# Mutating a minibinder against an Arthrobacter DUF6968 protein

The target is a DUF6968 domain-containing protein from Arthrobacter.

Target sequence: MSSTYEFAATAIIGSRTLHTPSGREVTIDLCAPERMPDAPNDWFCAYRIAGLEDNMIEGRALGIDALQALSLALVQVGDKLEADSTRLTFLEQDDLMLPTISTLDRQPLERLARNSSAIE

Starting binder: SFFAYAADPDTPEGRLFRQQAYYIINLADSIRERGERPSRLVRELAALARKYLKSGDPSDREQMKELLERAQ

Every structure and binding change here is a computational prediction, not a measurement.

## 1. Ile24 to Val

The starting binder is the first template. Its Ile24, in helix 1, grazes target Leu109 and Leu112. Judged against the template, the Val mutant's predicted hold is neither firmer nor looser. Valine, one carbon shorter, makes no lasting target contact, so the original touch probably contributes little. The template stays.

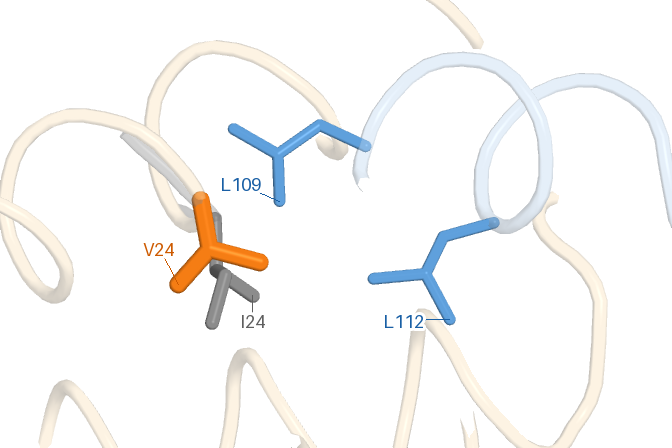
Ile24 to Val beside target Leu109 and Leu112, with the old side chain gray, the new one orange and target residues blue. These views use one predicted model apiece and draw its polar contacts as dashes; the text follows the consensus of the predictions, so the two can differ.

## 2. Phe2 to Pro

Binder Phe2 lies in the N-terminal loop and has no regular contact with the target. The binder carrying Pro here matches the template in predicted binding. Proline makes no contact either, which likely explains why losing the aromatic ring matters so little. The mutation is not kept.

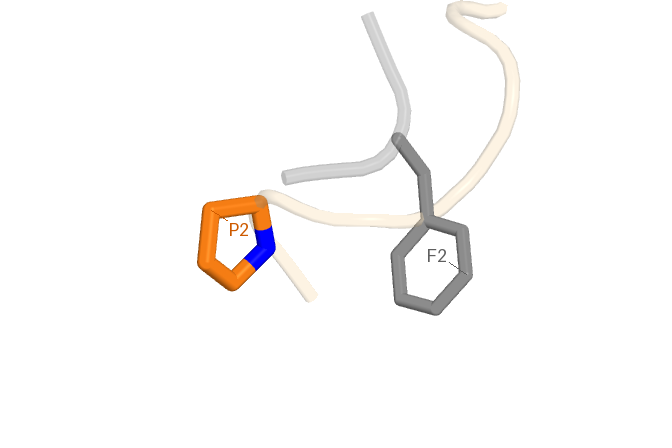
Phe2 to Pro, with the old binder laid onto the new pose and no target residue near enough to draw.

## 3. Ser30 to Arg and Arg37 to Lys

Binder Ser30, in helix 1, hydrogen-bonds to target Asp79 and rests against Ile101, while loop residue Arg37 has no stable contact. The mutant's predicted grip loosens.

Arg30 forms a salt bridge with target Asp79 and touches Val75, Gln76 and Ile101, but brings its positive charge near Lys80. Binder Asn26 loses its hydrogen bond to target Gln76, though binder Tyr23 and Arg34 gain contacts. Lys37 stays free. Repulsion and crowding may outweigh the salt bridge, but neither mutation is tested alone. Both are dropped.

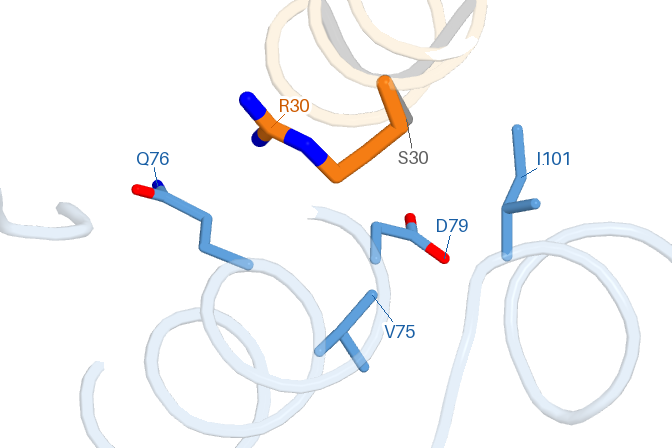
Ser30 to Arg among target Val75, Gln76, Asp79 and Ile101.

## 4. Pro38 to Ala and Leu45 to Ile

Binder Pro38 sits in the loop after helix 1 and Leu45 in helix 2, and neither consistently touches the target. The predicted consequence of the pair is weakened binding. The mutant cannot be placed reliably, so contacts offer no explanation. A looser loop or a β-branched side chain in the helix might disturb the binder's own fold. Neither is kept.

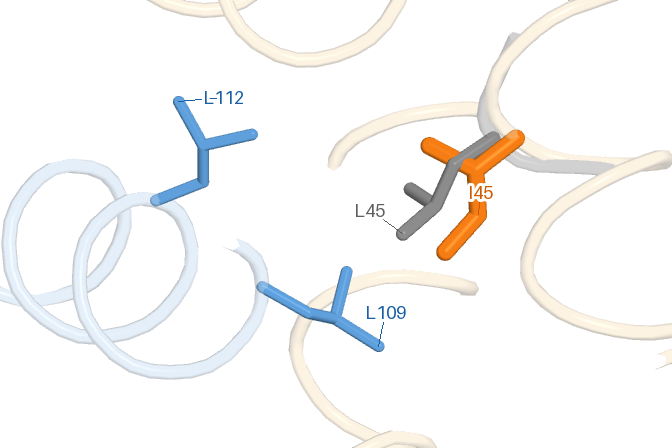
Leu45 to Ile, with target Leu109 and Leu112.

## 5. Tyr23 to Leu and Arg34 to Phe

In binder helix 1, Tyr23 lies against target Gln68 and Leu72, and Arg34 brushes Ala83 and Ile101. Following these mutations, the complex shows impaired binding in the prediction. Its arrangement is uncertain. Leucine may fill less of the surface that the tyrosine ring covers, but the change at 34 could also be responsible. The template stays.

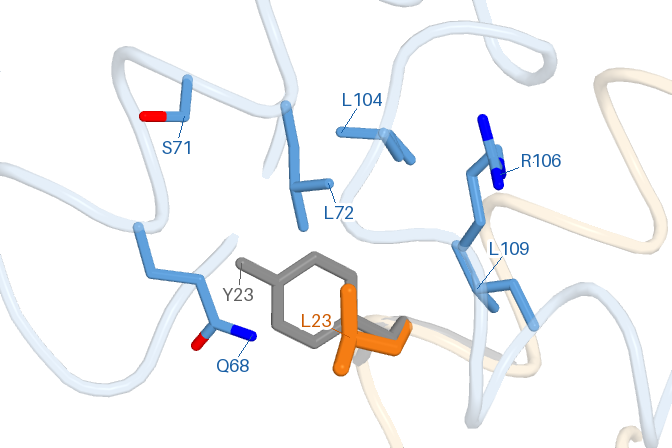
Tyr23 to Leu near target Gln68, Leu72, Leu104 and Leu109.

## 6. Glu36 to Thr

Binder Glu36, a loop residue without a persistent target contact, becomes Thr. The computed outcome for binding is no change. Thr36 also stays free, but the binder shifts: its Arg34 forms salt bridges with target Asp79 and Glu82, and its Ser39 meets Glu120. Exposed salt bridges often gain little over contact with water, which may apply here. The mutation is not kept.

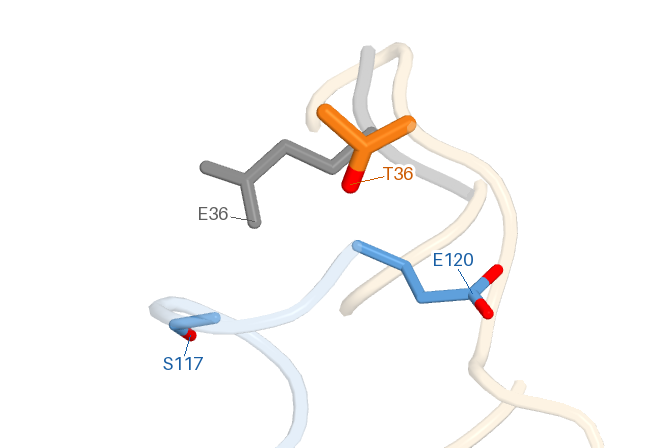
Glu36 to Thr, with target Ser117 and Glu120.

## 7. Gln72 to Tyr

Gln72, the binder's last residue, has no settled target contact. Compared with the template, the Tyr mutant's hold is predicted to be about as firm. The ring lies against target Leu109, Glu110 and Ala113, but ordering a mobile chain end may cost as much as these contacts return. The template stays.

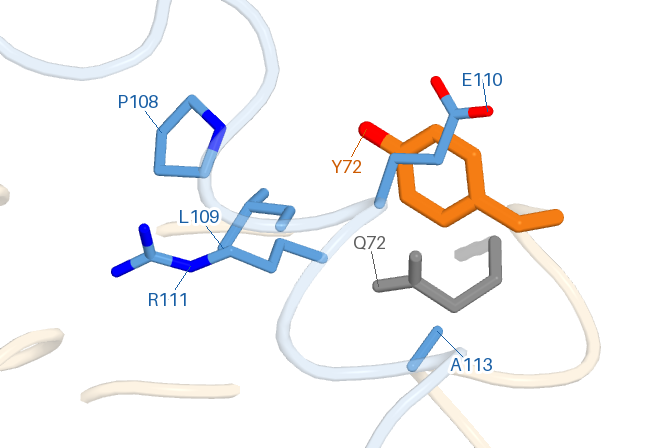
Gln72 to Tyr beside target Leu109, Glu110 and Ala113.

## 8. Arg18 to Leu

Binder Arg18, in helix 1, forms a salt bridge with target Asp42 and leans on Ile64. The binder carrying Leu underperforms the template in predicted binding. Leucine only skims Asp42 and no longer meets Ile64. New contacts from binder Phe2, Tyr5 and Arg15 do not compensate, suggesting that this site needs arginine's reach and positive charge. Arg18 is retained.

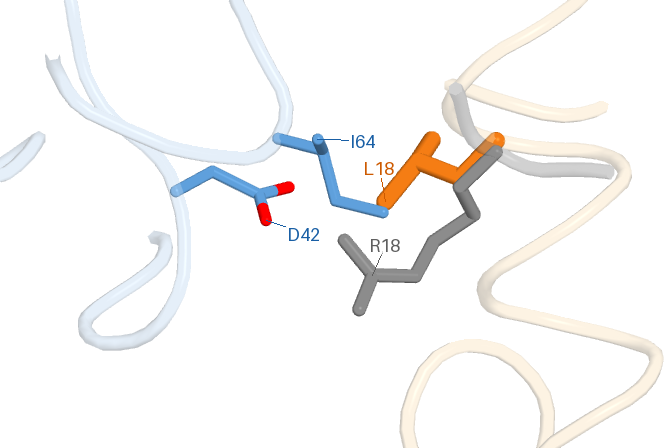
Arg18 to Leu beside target Asp42 and Ile64.

## 9. Pro38 to His

Binder Pro38, the loop residue with no regular target contact, is now changed alone. The His mutant's predicted grip loosens sharply. No dependable placement emerges, and lost side-chain contacts cannot explain the result. Proline's rigid backbone may set the turn between helices 1 and 2, which would also fit the decline in mutant 4. Pro38 stays.

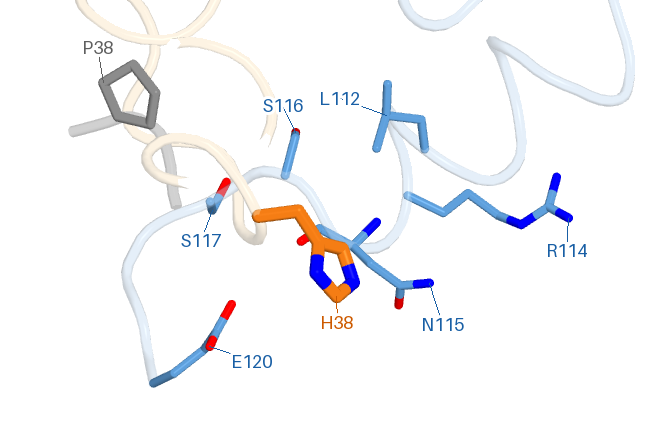
Pro38 to His, laid onto the earlier design's pose, with target Leu112, Arg114, Asn115, Ser116, Ser117 and Glu120.

## 10. Arg18 to Glu and Gln19 to Tyr

Binder Arg18 pairs with target Asp42, and both it and its helix neighbor Gln19 touch target Ile64. The backbone of Gln19 also hydrogen-bonds to target Gln68. The modelled consequence is weakened binding, with the binder's position left in doubt. Glutamate would face Asp42 with a like charge, and tyrosine may be too bulky beside Ile64. Their effects cannot be separated, and both are dropped.

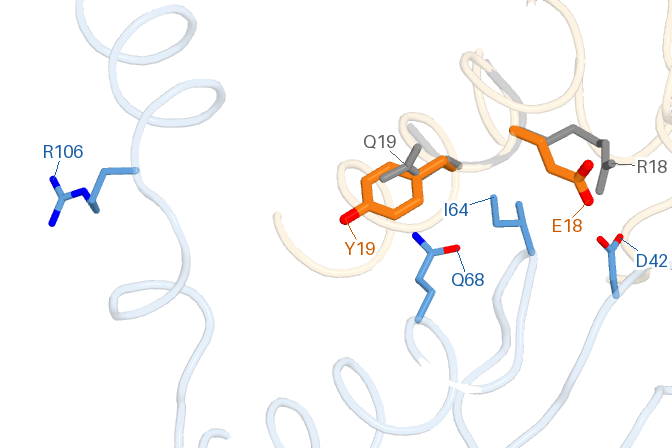
Arg18 to Glu and Gln19 to Tyr, with target Asp42, Ile64, Gln68 and Arg106.

## 11. Pro38 to Trp and Gln72 to Ile

Neither the binder's loop Pro38 nor its terminal Gln72 holds a steady target contact. Following both mutations, the complex shows greatly impaired predicted binding, and its geometry is unreliable. Losing the proline is the likelier cause, since histidine there causes a large decline by itself. The template stays.

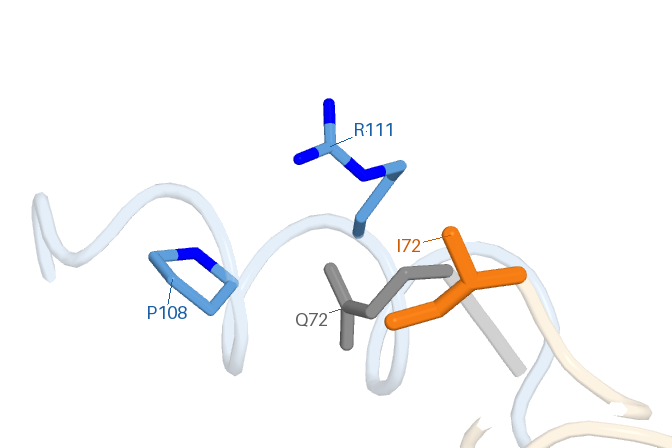
Gln72 to Ile, laid onto the earlier design's pose, with target Pro108 and Arg111.

## 12. Gln19 to Ile

Binder Gln19, which touches target Ile64 and bonds through its backbone to Gln68, is replaced alone. The predicted outcome for binding is a large decline. The mutant has no trustworthy placement, so any reason is tentative. The site may need a slim, flexible polar side chain, which neither isoleucine nor the earlier tyrosine supplies. Gln19 stays.

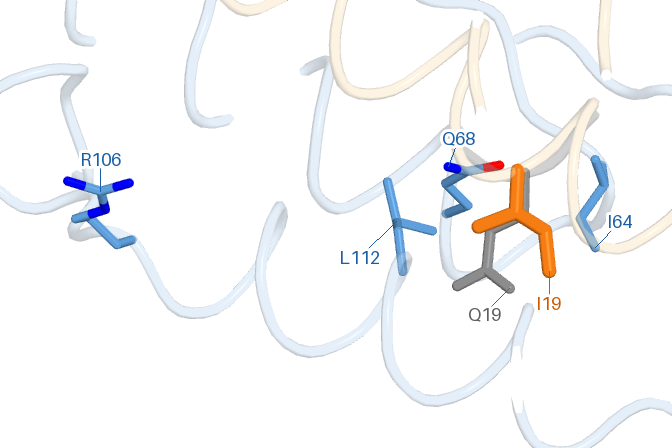
Gln19 to Ile among target Ile64, Gln68, Arg106 and Leu112.

## 13. Gln72 to Ile

The binder's unengaged terminal Gln72 becomes Ile, this time alone. Judged against the template, the mutant's computed hold is neither firmer nor looser. The binder shifts and Ile72 meets target Pro108, but as with tyrosine, contact at this chain end seems to add little. The result points to Trp38 as the problem in mutant 11. The template stays.

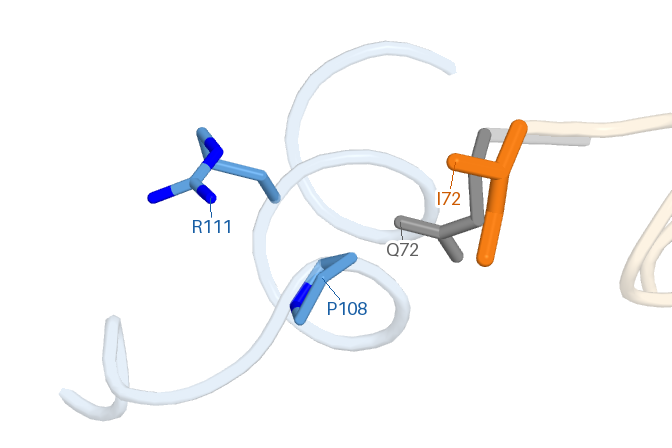
Gln72 to Ile beside target Pro108 and Arg111.

## 14. Pro9 to Leu

Binder Pro9 lies in the loop before helix 1, with no lasting target contact. The binder carrying Leu outperforms the template in predicted binding. Leu9 only grazes target Pro40, but binder Arg18 now also rests on Pro40, and binder Leu41 meets target Leu109. The gain may come from a freer loop letting the binder settle more closely. This mutant becomes the template.

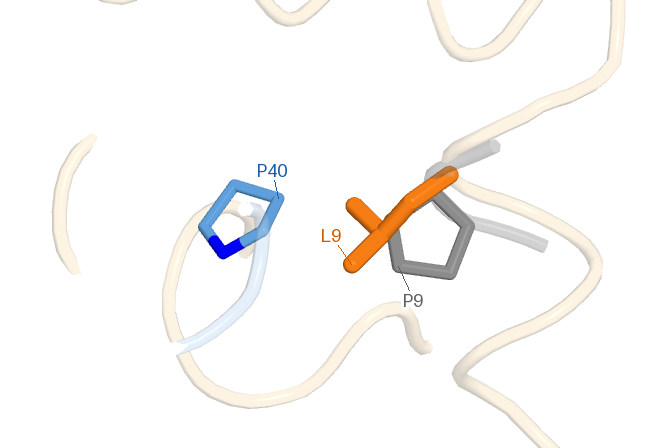
Pro9 to Leu beside target Pro40.

## 15. Asp10 to Tyr and Gln20 to Lys

Binder Asp10 hydrogen-bonds to target Asn41 in the starting design, but has no stable contact in the current template. Gln20, in helix 1, lies against target Leu112 and hydrogen-bonds to its backbone. The mutant's predicted grip tightens.

Tyr10 rests on target Pro40, a favorable pairing of aromatic and proline rings. Lys20 preserves both interactions with Leu112, while binder Glu13 and Leu16 lose touch with target Ile119. The new ring contact is a plausible reason, but neither mutation is isolated. Both enter the template.

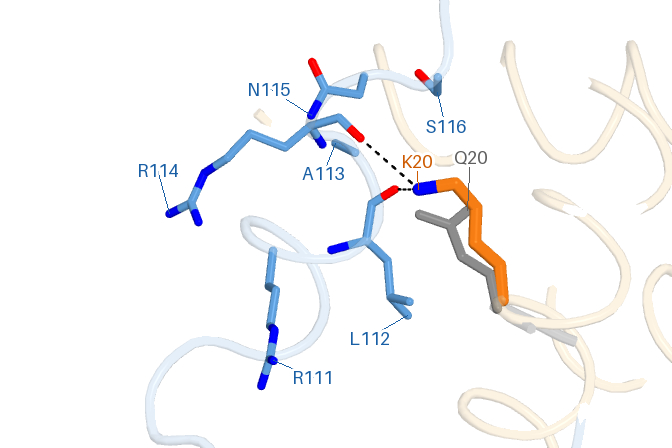
Gln20 to Lys beside target Arg111, Leu112, Ala113, Asn115 and Ser116.

## 16. Lys20 to Thr

Binder Lys20 runs along target Leu112 and donates a hydrogen bond to its backbone. The predicted consequence of Thr is greatly weakened binding, with no convincing arrangement of the complex. Glutamine and lysine both offer a donor at the end of a long side chain. Threonine is probably too short to do the same, and it also suits helices less well. Lys20 stays.

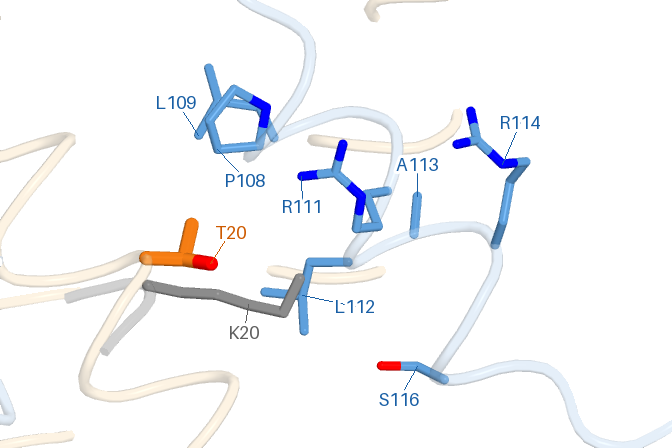
Lys20 to Thr near target Leu109, Leu112, Ala113 and Ser116.

## 17. Arg15 to Leu

Binder Arg15, early in helix 1, lies against target Ile64. Following its mutation to Leu, the modelled complex shows impaired binding. Leucine still touches Ile64, but the binder moves. Its Arg18 leaves Ile64, its Lys20 loses the bond to Leu112's backbone, and its Arg34 loses a salt bridge with Asp79. Arginine seems to help maintain the overall seating, and it is retained.

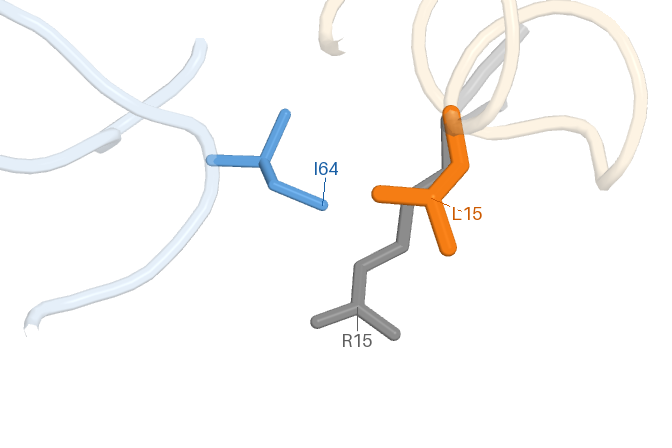
Arg15 to Leu beside target Ile64.

## 18. Asn26 to Gln

Binder Asn26, in helix 1, touches target Leu72 and hydrogen-bonds to Gln76. It is lengthened to Gln, and the predicted outcome for binding is an improvement. Gln26 keeps both interactions and also lies along Gln76, while binder Tyr23 gains contact with target Leu72. The extra methylene likely fills the space better without giving up the amide. The mutation is kept.

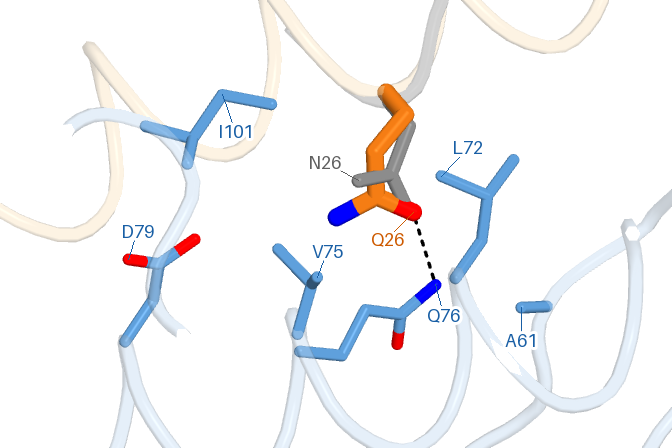
Asn26 to Gln among target Leu72, Val75, Gln76 and Asp79.

## The resulting design

Mutant 18 is the best design overall, carrying Pro9 to Leu, Asp10 to Tyr, Gln20 to Lys and Asn26 to Gln. It is predicted to bind far better than the start, with a confidently modelled interface.

Final binder: SFFAYAADLYTPEGRLFRQKAYYIIQLADSIRERGERPSRLVRELAALARKYLKSGDPSDREQMKELLERAQ

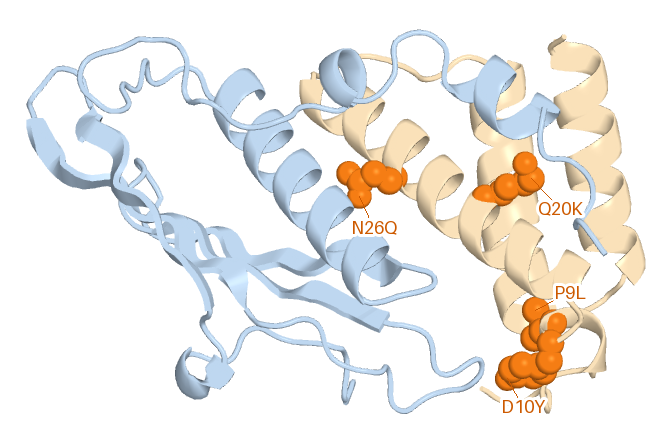
The final complex, with the target pale blue, the binder pale orange and the side chains that differ from the start as orange spheres.

## What this target wants from a binder

Binder helix 1 carries most of the modelled interface. The predictions favor arginine at 18 to pair with target Asp42, and Arg15 and Gln19 against target Ile64. Position 20 suits a long hydrogen-bond donor that reaches the backbone of target Leu112, and the final lysine also bonds to that of Asn115. At 26, glutamine is favored over asparagine against target Leu72 and Gln76. Further along, the small Ser30 bonds to target Asp79, and Glu33 pairs with target Lys80.

Aromatic side chains cover the nonpolar patches. Binder Tyr22 lies over target Leu62, Gly63 and Ile64 and bonds to Asp42. Binder Tyr23 spans target Leu72, Ile101, Leu104, Pro108 and Leu112 and bonds to Asp105. Neither is tested alone. The predictions also favor Leu9 and, in combination with Lys20, Tyr10 near target Pro40. From the other helices, binder Leu41, Val42, Leu68 and Ala71 add nonpolar contact around target Leu109, Leu112 and Ala113.

The predictions disfavor leucine at 15 or 18, isoleucine at 19, threonine at 20 and every tested replacement of Pro38, although that proline makes no steady target contact. Paired mutations also suggest avoiding an acid facing target Asp42 or a long positive side chain near Lys80. The substitutions tried alone at binder positions 2, 24, 36 and 72 leave predicted binding about the same, even when they add contacts.